# Designing an antibody Fv against Tetratrico peptide repeat group 5 domain-containing protein

The target is Tetratrico peptide repeat group 5 domain-containing protein, from Alphaproteobacteria.

Target sequence: MRHDPALIVRGQLLGQIEALQAASTTLSRGALCEQLDDIRGFARRYGFDAVEGLASLLESVVAFNGHRQVALTYLSLMREAAEGDPASRESARVYLAAAALRGCR

Starting Fv, numbered sequentially along each chain: VH: EVQLVQSGAEVKKPGASVKVSCKASGYISIGSYMHWVRQAPGQGLEWIGGIYLFDGSPIYRRKFQGRVTMTADTSTSTVYMELSSLRSEDTAVYYCARIRSYSVEYWGQGTLVTVSS VL: DVQVTQSPSSLSASVGDRVTITCRSSQSLRRLYDRDELSWYLHKPGKAPQLLIYEASKRASGVPDRFSGSGSGTDFTLTISSLQPEDFATYYCMQSRSEPYTFGQGTKVEIK

Computed backbone of the complex, before any changes:
């Protein structure tokens, strides 16, 4: 019972990520960036630091490089991060490092 | 694609209240903040506060705490700012804005509020 | 609250000049991922503010290449590499690292 607000917030965030996973290869670049910015804002509002960072990084990749296939990898990492400790700085660094190594390929 | 359209200019007497509306002509995600910024004659831009649409939670600059109320009606895509106990120094152009962290922001056209006796 | 202070408060310049405006924050604007939450705006009377730079150094969509931002932490700079007639305006920095968001006092760029 006392976990209801945290469960609602996490559920909403996961729903946004999963909806974007389902649509990411068909959305325009602008629509993808707009939805990523909404996820980023939501994550920032509720302290999901790793999700915020991953969404910011993916926005930059999409905005400048347009490589949509990378989006599925980032979104998978965001979902994992959303299920973990939202404020862990060490977790955020690990997820961002994993994303950077994939982008380097 | 999104336009923010604000209500028209208002003239008020000191001590009155004013309620400015800001309507989005396109879809506004509930994951958005809507902000209010003003500029008094001869002065700079001043952030008043914002409201997060998902939870309806407002944040106000301390100087306006107790005099400002921000509300949202997501069914009509409209946000409101009400400023009470008006003083002549509240004369300003009031803007609503969707401030984004990447390439595009949306700003309303501004609403002139004049407070004079 | 986080304070941001601009310098200079005004300047006069000619078309073609390089213009530099600084913004100093009372606290670091850096977030966990090495992002600086500092934006630059252009504002002309009778118009809404226009975003030029976000995250200290990233140019907003449609903003000409002559506008650039630099700096980190507490010290930031907006540079206009070759001033154009449409660039005579008042410029503001704004921090969005912490609520309440705060603007600098503005820098008026006037034609000489």

All structures and binding effects here are computed, not measured.

## CDR contacts with the target's charged helices

The first candidate pairs heavy-chain Y33F with light-chain R35D. Y33 hydrogen-bonds to target R45, while R35 forms a salt bridge with target E52 and lies near R40 and S56. The variant is thought to be less able to bind, so the starting Fv remains the template, the best design so far. No reliable structure emerges to explain why.

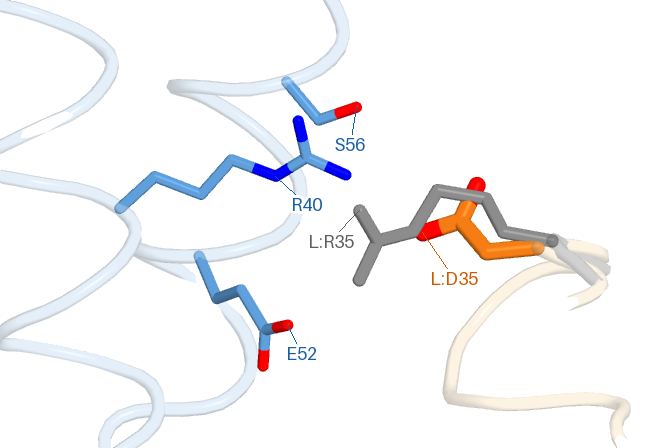
Light-chain R35D is overlaid on the template's pose, with the old side chain gray, the new one orange, and target R40, E52 and S56 blue. Throughout, dashed lines are the polar contacts of just the one model drawn; the discussion ignores those that don't recur across predictions.

Heavy-chain R98S and R100Y and light-chain R31H replace arginines paired with target E34, D37 and E52, respectively. The combination is likely a large setback. Its pose is uncertain, but losing positive charge opposite these acids is a plausible cause.

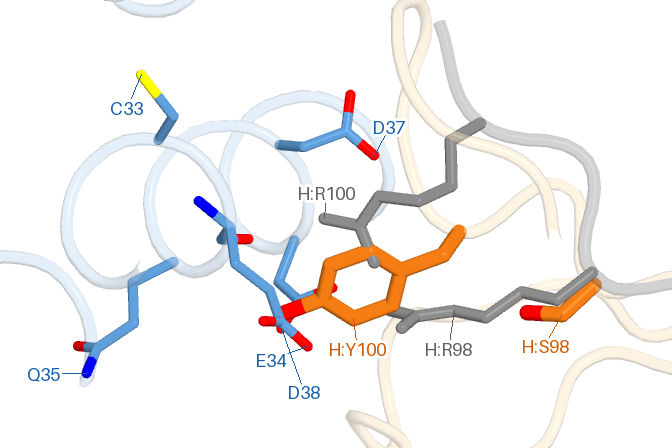
Heavy-chain R100Y and R98S are overlaid on the template's pose near target E34 and D37.

Light-chain R35I and R97H alter the arginine between target E52 and R40, and another whose backbone bonds to target R44. Relative to the template, they make a better predicted binder, and both are carried forward. I35 only grazes target S56, and H97 grazes R44. Relief of repulsion from R40 may outweigh the lost salt bridge, although neither mutation is tested alone.

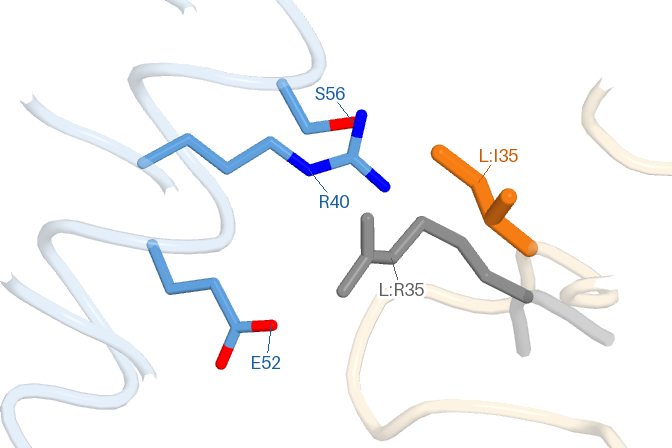
Light-chain R35I is shown with target R40, E52 and S56.

## The heavy-chain loops and their neighbors

Heavy-chain G31D, Y52N and S57Y come next. G31 lightly touches target D38 and F42, Y52 rests against target R45, and S57 brushes it. This candidate is thought to be far less able to bind. Without a dependable pose, an acid near D38 and the loss of an aromatic ring are only suspects.

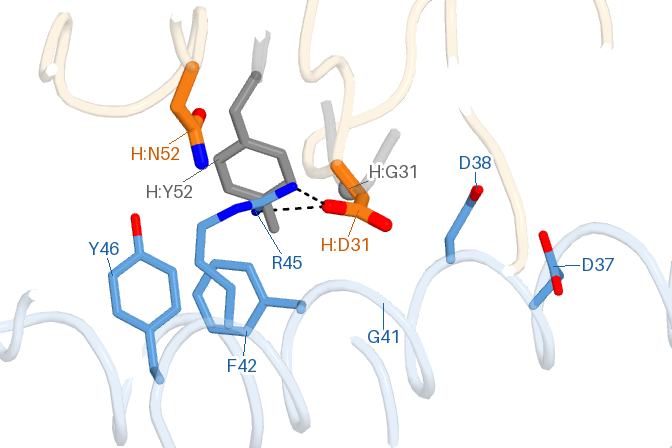
Heavy-chain G31D and Y52N are shown with target D38, F42 and R45.

Heavy-chain I30H and Y102R replace an isoleucine grazing target Q12 and a tyrosine packed against target C33 and E59. The pair is likely a wash, and the template stays. R102 hydrogen-bonds to target S56 and S60, but light-chain E37 and E55 lose their salt bridges to target R40, perhaps canceling the gain.

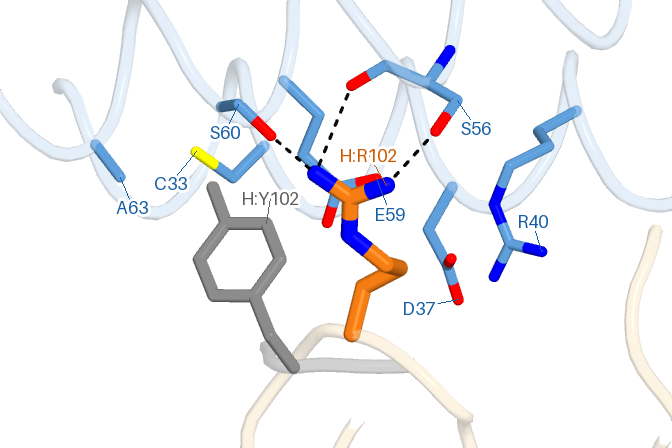
Heavy-chain Y102R is shown with target S56, E59 and S60.

Heavy-chain R100Y accompanies light-chain E37D. R100 pairs with target D37 and lies against E34, while E37 bridges target R40 and R44. The result is a poorer predicted binder than the template. Y100 scarcely reaches target D37, and the shorter light-chain acid keeps only R44, suggesting weaker charge pairing.

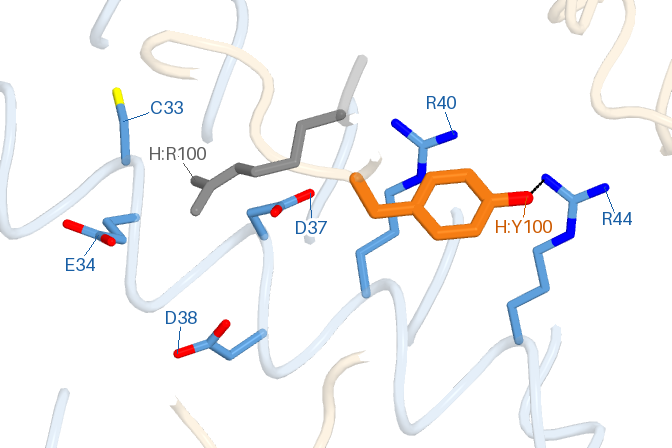
Heavy-chain R100Y is shown with target E34, D37 and D38.

Heavy-chain S101H and Y102E join light-chain L32I. S101 hydrogen-bonds to target D37 and R40, Y102 contacts target C33 and E59, and L32 contacts target D49. The variant is thought to be better able to bind and becomes the template. H101 packs against D37 and E59, E102 forms salt bridges with target R40 and R44, and I32 brushes target R89, A92 and L96. The new CDR-H3 contacts may more than repay the light chain's lost bridges to R40.

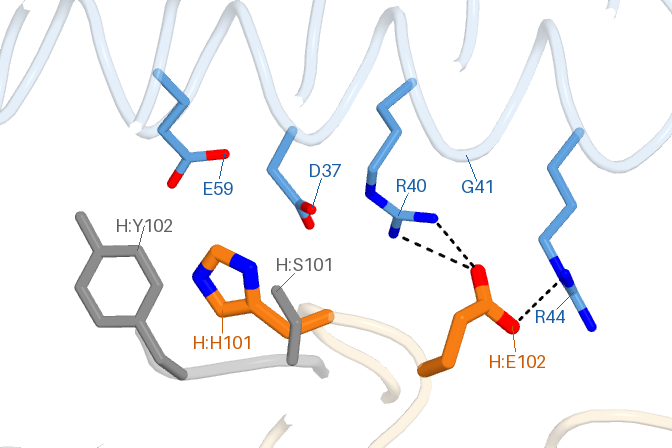
Heavy-chain Y102E and S101H appear near target D37, R40, R44 and E59, with the earlier binder overlaid on the new pose.

Heavy-chain F54D and S57I are combined with light-chain E37D. F54 nestles against target V9, Q12, F42 and Y46, S57 grazes target R45, and E37 pairs with target R44. This is likely a large setback. D54 gains a salt bridge to R45, but heavy-chain D55 loses its hydrogen bond to Y46. An ion pair seems a poor substitute for a ring on this largely nonpolar patch.

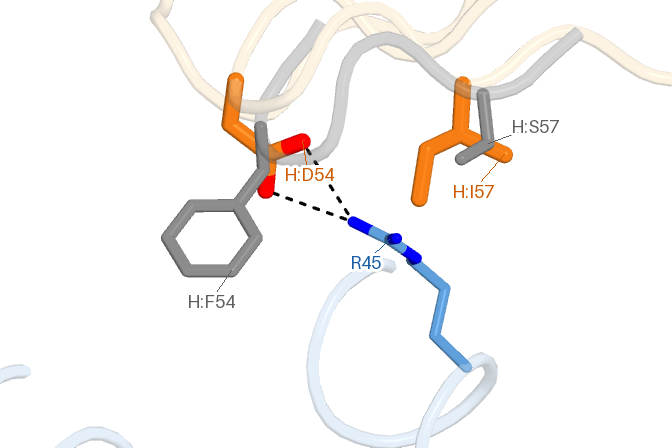
Heavy-chain F54D and S57I appear near target R45, with the template overlaid on the new pose.

Heavy-chain Y52G and S57I come with light-chain S98T. Y52 lies against target F42, R45 and Y46, S57 skims R45, and S98 has no lasting contact. Relative to the template, predicted binding is poorer. G52 hardly meets R45, and neither I57 nor T98 holds a contact, so lost aromatic packing is the likeliest cause.

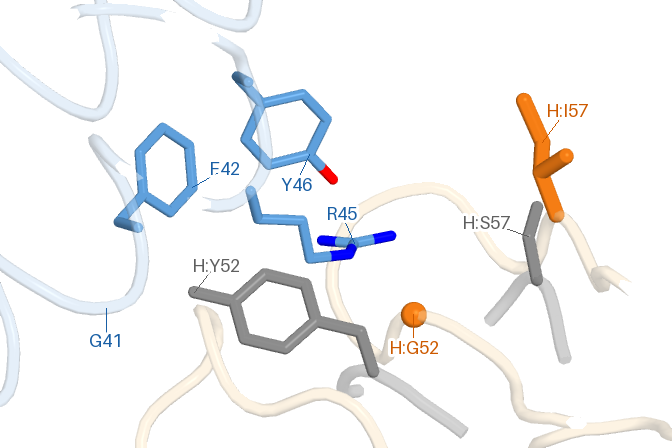
Heavy-chain Y52G and S57I are shown with target F42, R45 and Y46.

## Where the heavy and light chains meet the target

Heavy-chain E102D shortens the acid bridging target R40 and R44. Light-chain Y33G removes a tyrosine that hydrogen-bonds to target E52 and covers G53, S56 and L96. The variant is thought to be much less able to bind. D102 sits beside the target acids D37 and E59, and G33 makes only glancing contacts. Repulsion and lost packing probably both contribute.

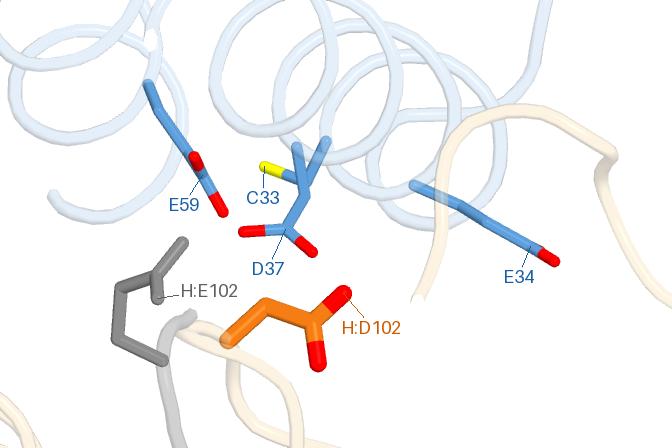
Heavy-chain E102D appears near target D37 and E59, with the template overlaid on the new pose.

Heavy-chain Y33E changes a residue with no stable contact in this template, and light-chain K58Q changes one grazing target S60. The pair is likely a setback. E33 merely brushes target R45, Q58 makes no steady contact, and heavy-chain E102 stops packing against target R40. These small shifts do not clearly explain the result.

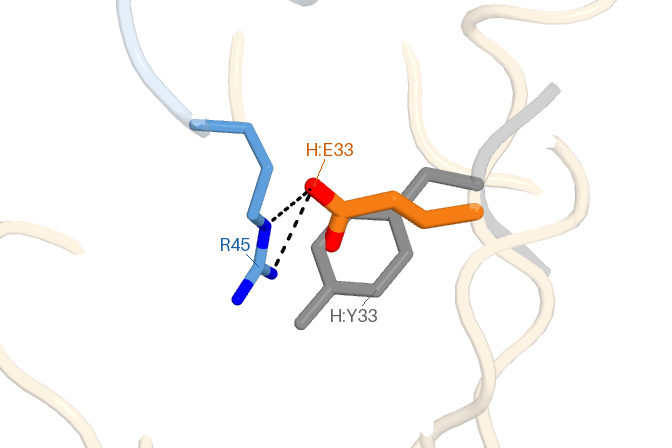
Heavy-chain Y33E is shown with target R45.

Heavy-chain H101S and E102Y and light-chain H97R restore starting residues. H101 contacts target D37 and E59, E102 bridges target R40 and R44, and the H97 backbone bonds to R44. They make a far poorer predicted binder than the template. The pose shifts, with S101 bonding to R40 and Y102 lying against D37 and E59. R97 keeps the backbone bond, which points tentatively to CDR-H3 as the cause.

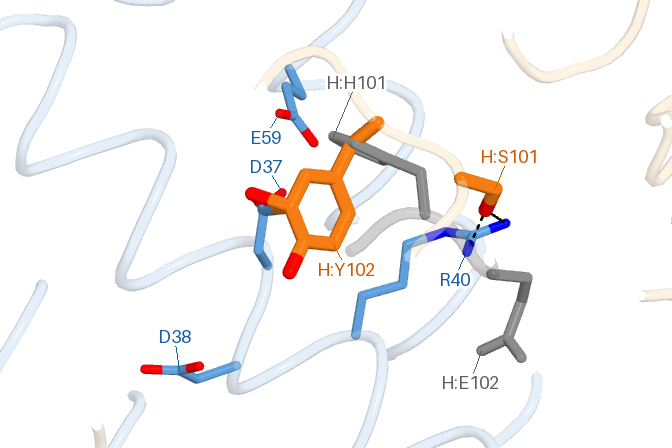
Heavy-chain E102Y and H101S appear near target D37, R40 and E59, with the template overlaid on the new pose.

Heavy-chain E102S and light-chain E37N neutralize acids that both pair with target R44, E102 also reaching R40. This candidate is thought to be far less able to bind. S102 touches target D37, and N37 hydrogen-bonds to R44. These small polar groups apparently replace neither the salt bridges nor the packing against the arginines.

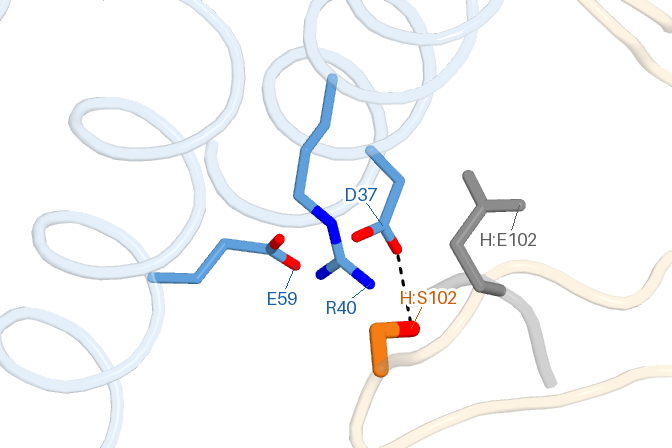
Heavy-chain E102S appears near target D37, R40 and E59, with the template overlaid on the new pose.

Heavy-chain Y33N and R100E replace a tyrosine without steady contacts and the arginine now bridging target D37 and D38. They are likely a large setback. N33 remains unengaged, while E100 faces target E34 and D38, presumably turning attraction into repulsion.

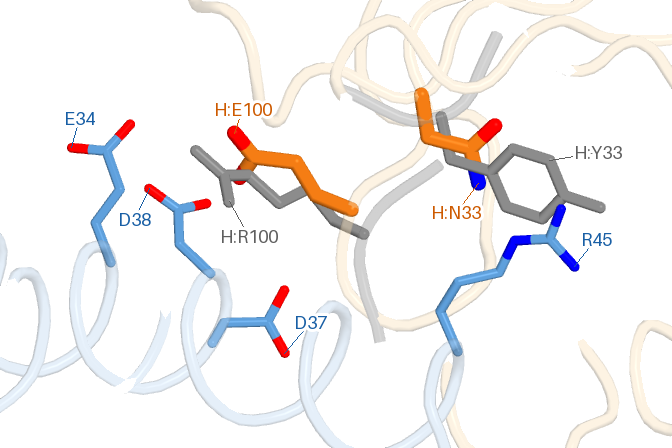
Heavy-chain R100E and Y33N are shown with target E34, D37, D38 and R45.

Heavy-chain E102F and light-chain E37L make both acids at target R44 nonpolar. E102 also pairs with target R40, and E37 lies near target E52. Relative to the template, the mutations make a better predicted binder, and both are kept. F102 packs across target R40, G41 and R44, L37 lightly touches the arginines, and heavy-chain Y33 now bonds to the G41 backbone. Glycine leaves room for a ring on a helix surface, and this packing, with less repulsion from E52, may outweigh the lost salt bridges.

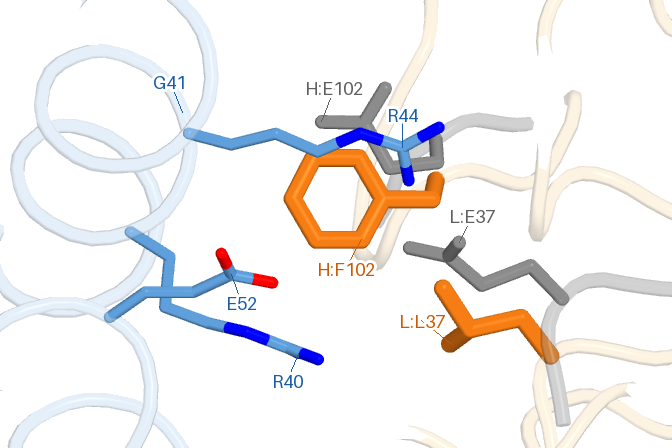
Heavy-chain E102F and light-chain E37L are shown with target R40, G41, R44 and E52.

## The light-chain side

Light-chain L37D, E55M and Y101I follow. L37 grazes target R40 and R44, E55 pairs with R40, and Y101 skims R44. The variant is thought to be much less able to bind. The new aspartate bridges both arginines, but M55 rests on target S56, I101 disengages, and heavy-chain Y33 leaves target G41. The added salt bridges apparently cannot offset the surrounding losses.

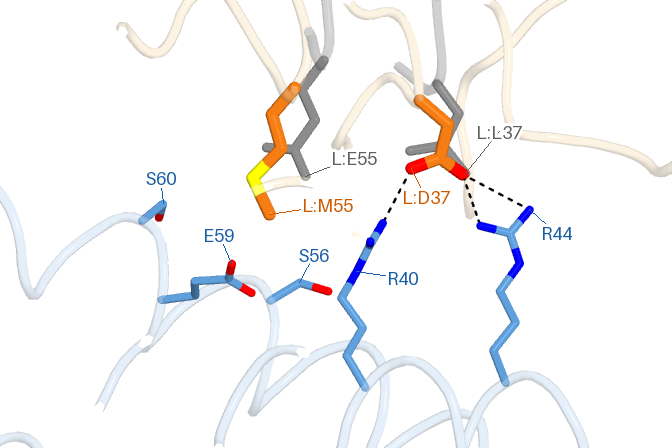
Light-chain E55M and L37D are shown with target R40, R44 and S56.

Heavy-chain H101S accompanies light-chain Y33F. H101 hydrogen-bonds to target D37 and E59, and Y33 to target E52. The pair is likely a large setback. S101 bonds to target R40 instead, while F33 packs against target G53, L54, L57, A92 and L96 but loses E52. The missing hydrogen bonds at either site could be responsible.

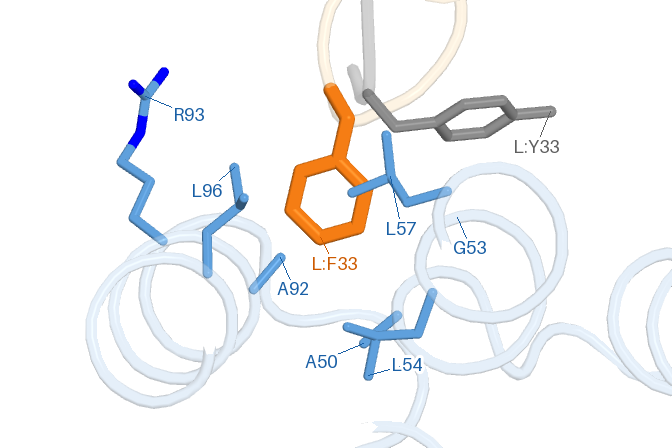
Light-chain Y33F is shown with target G53, L54, L57, A92 and L96.

## The whole interface

The best design carries heavy-chain S101H and Y102F with light-chain L32I, R35I, E37L and R97H. It is predicted to bind far better than the starting Fv, with a confidently modeled interface.

Final sequence: VH: EVQLVQSGAEVKKPGASVKVSCKASGYISIGSYMHWVRQAPGQGLEWIGGIYLFDGSPIYRRKFQGRVTMTADTSTSTVYMELSSLRSEDTAVYYCARIRHFSVEYWGQGTLVTVSS VL: DVQVTQSPSSLSASVGDRVTITCRSSQSLRRIYDIDLLSWYLHKPGKAPQLLIYEASKRASGVPDRFSGSGSGTDFTLTISSLQPEDFATYYCMQSHSEPYTFGQGTKVEIK

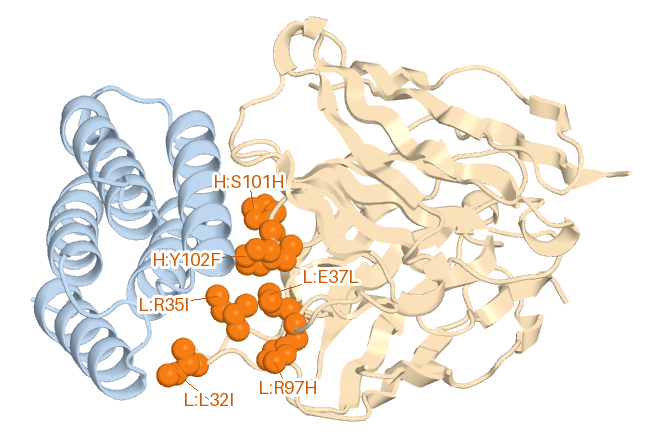
The final complex shows the target in pale blue, the binder in pale orange, and side chains that differ from the start as orange spheres.

Because mutations come in groups, preferences at single positions are inferences. On the heavy chain, the predictions favor aromatic Y52 and F54 around target F42, positive R100 against target D37 and D38, and H101 hydrogen-bonding to target D37 and E59. Position 102 does best when it lies across target R40 and R44, as glutamate or, better, as phenylalanine alongside light-chain L37.

On the light chain, they favor Y33 for packing and hydrogen bonding at target E52, nonpolar residues at 35 and 37, and acidic E55 opposite target R40.

They disfavor stripping rings from heavy-chain 52 and 54 or light-chain 33, short polar residues at heavy-chain 102, aspartate at light-chain 37, and acids facing target E34, D37 and D38. A new salt bridge is not expected to help by default, since its worth depends on the contacts it displaces.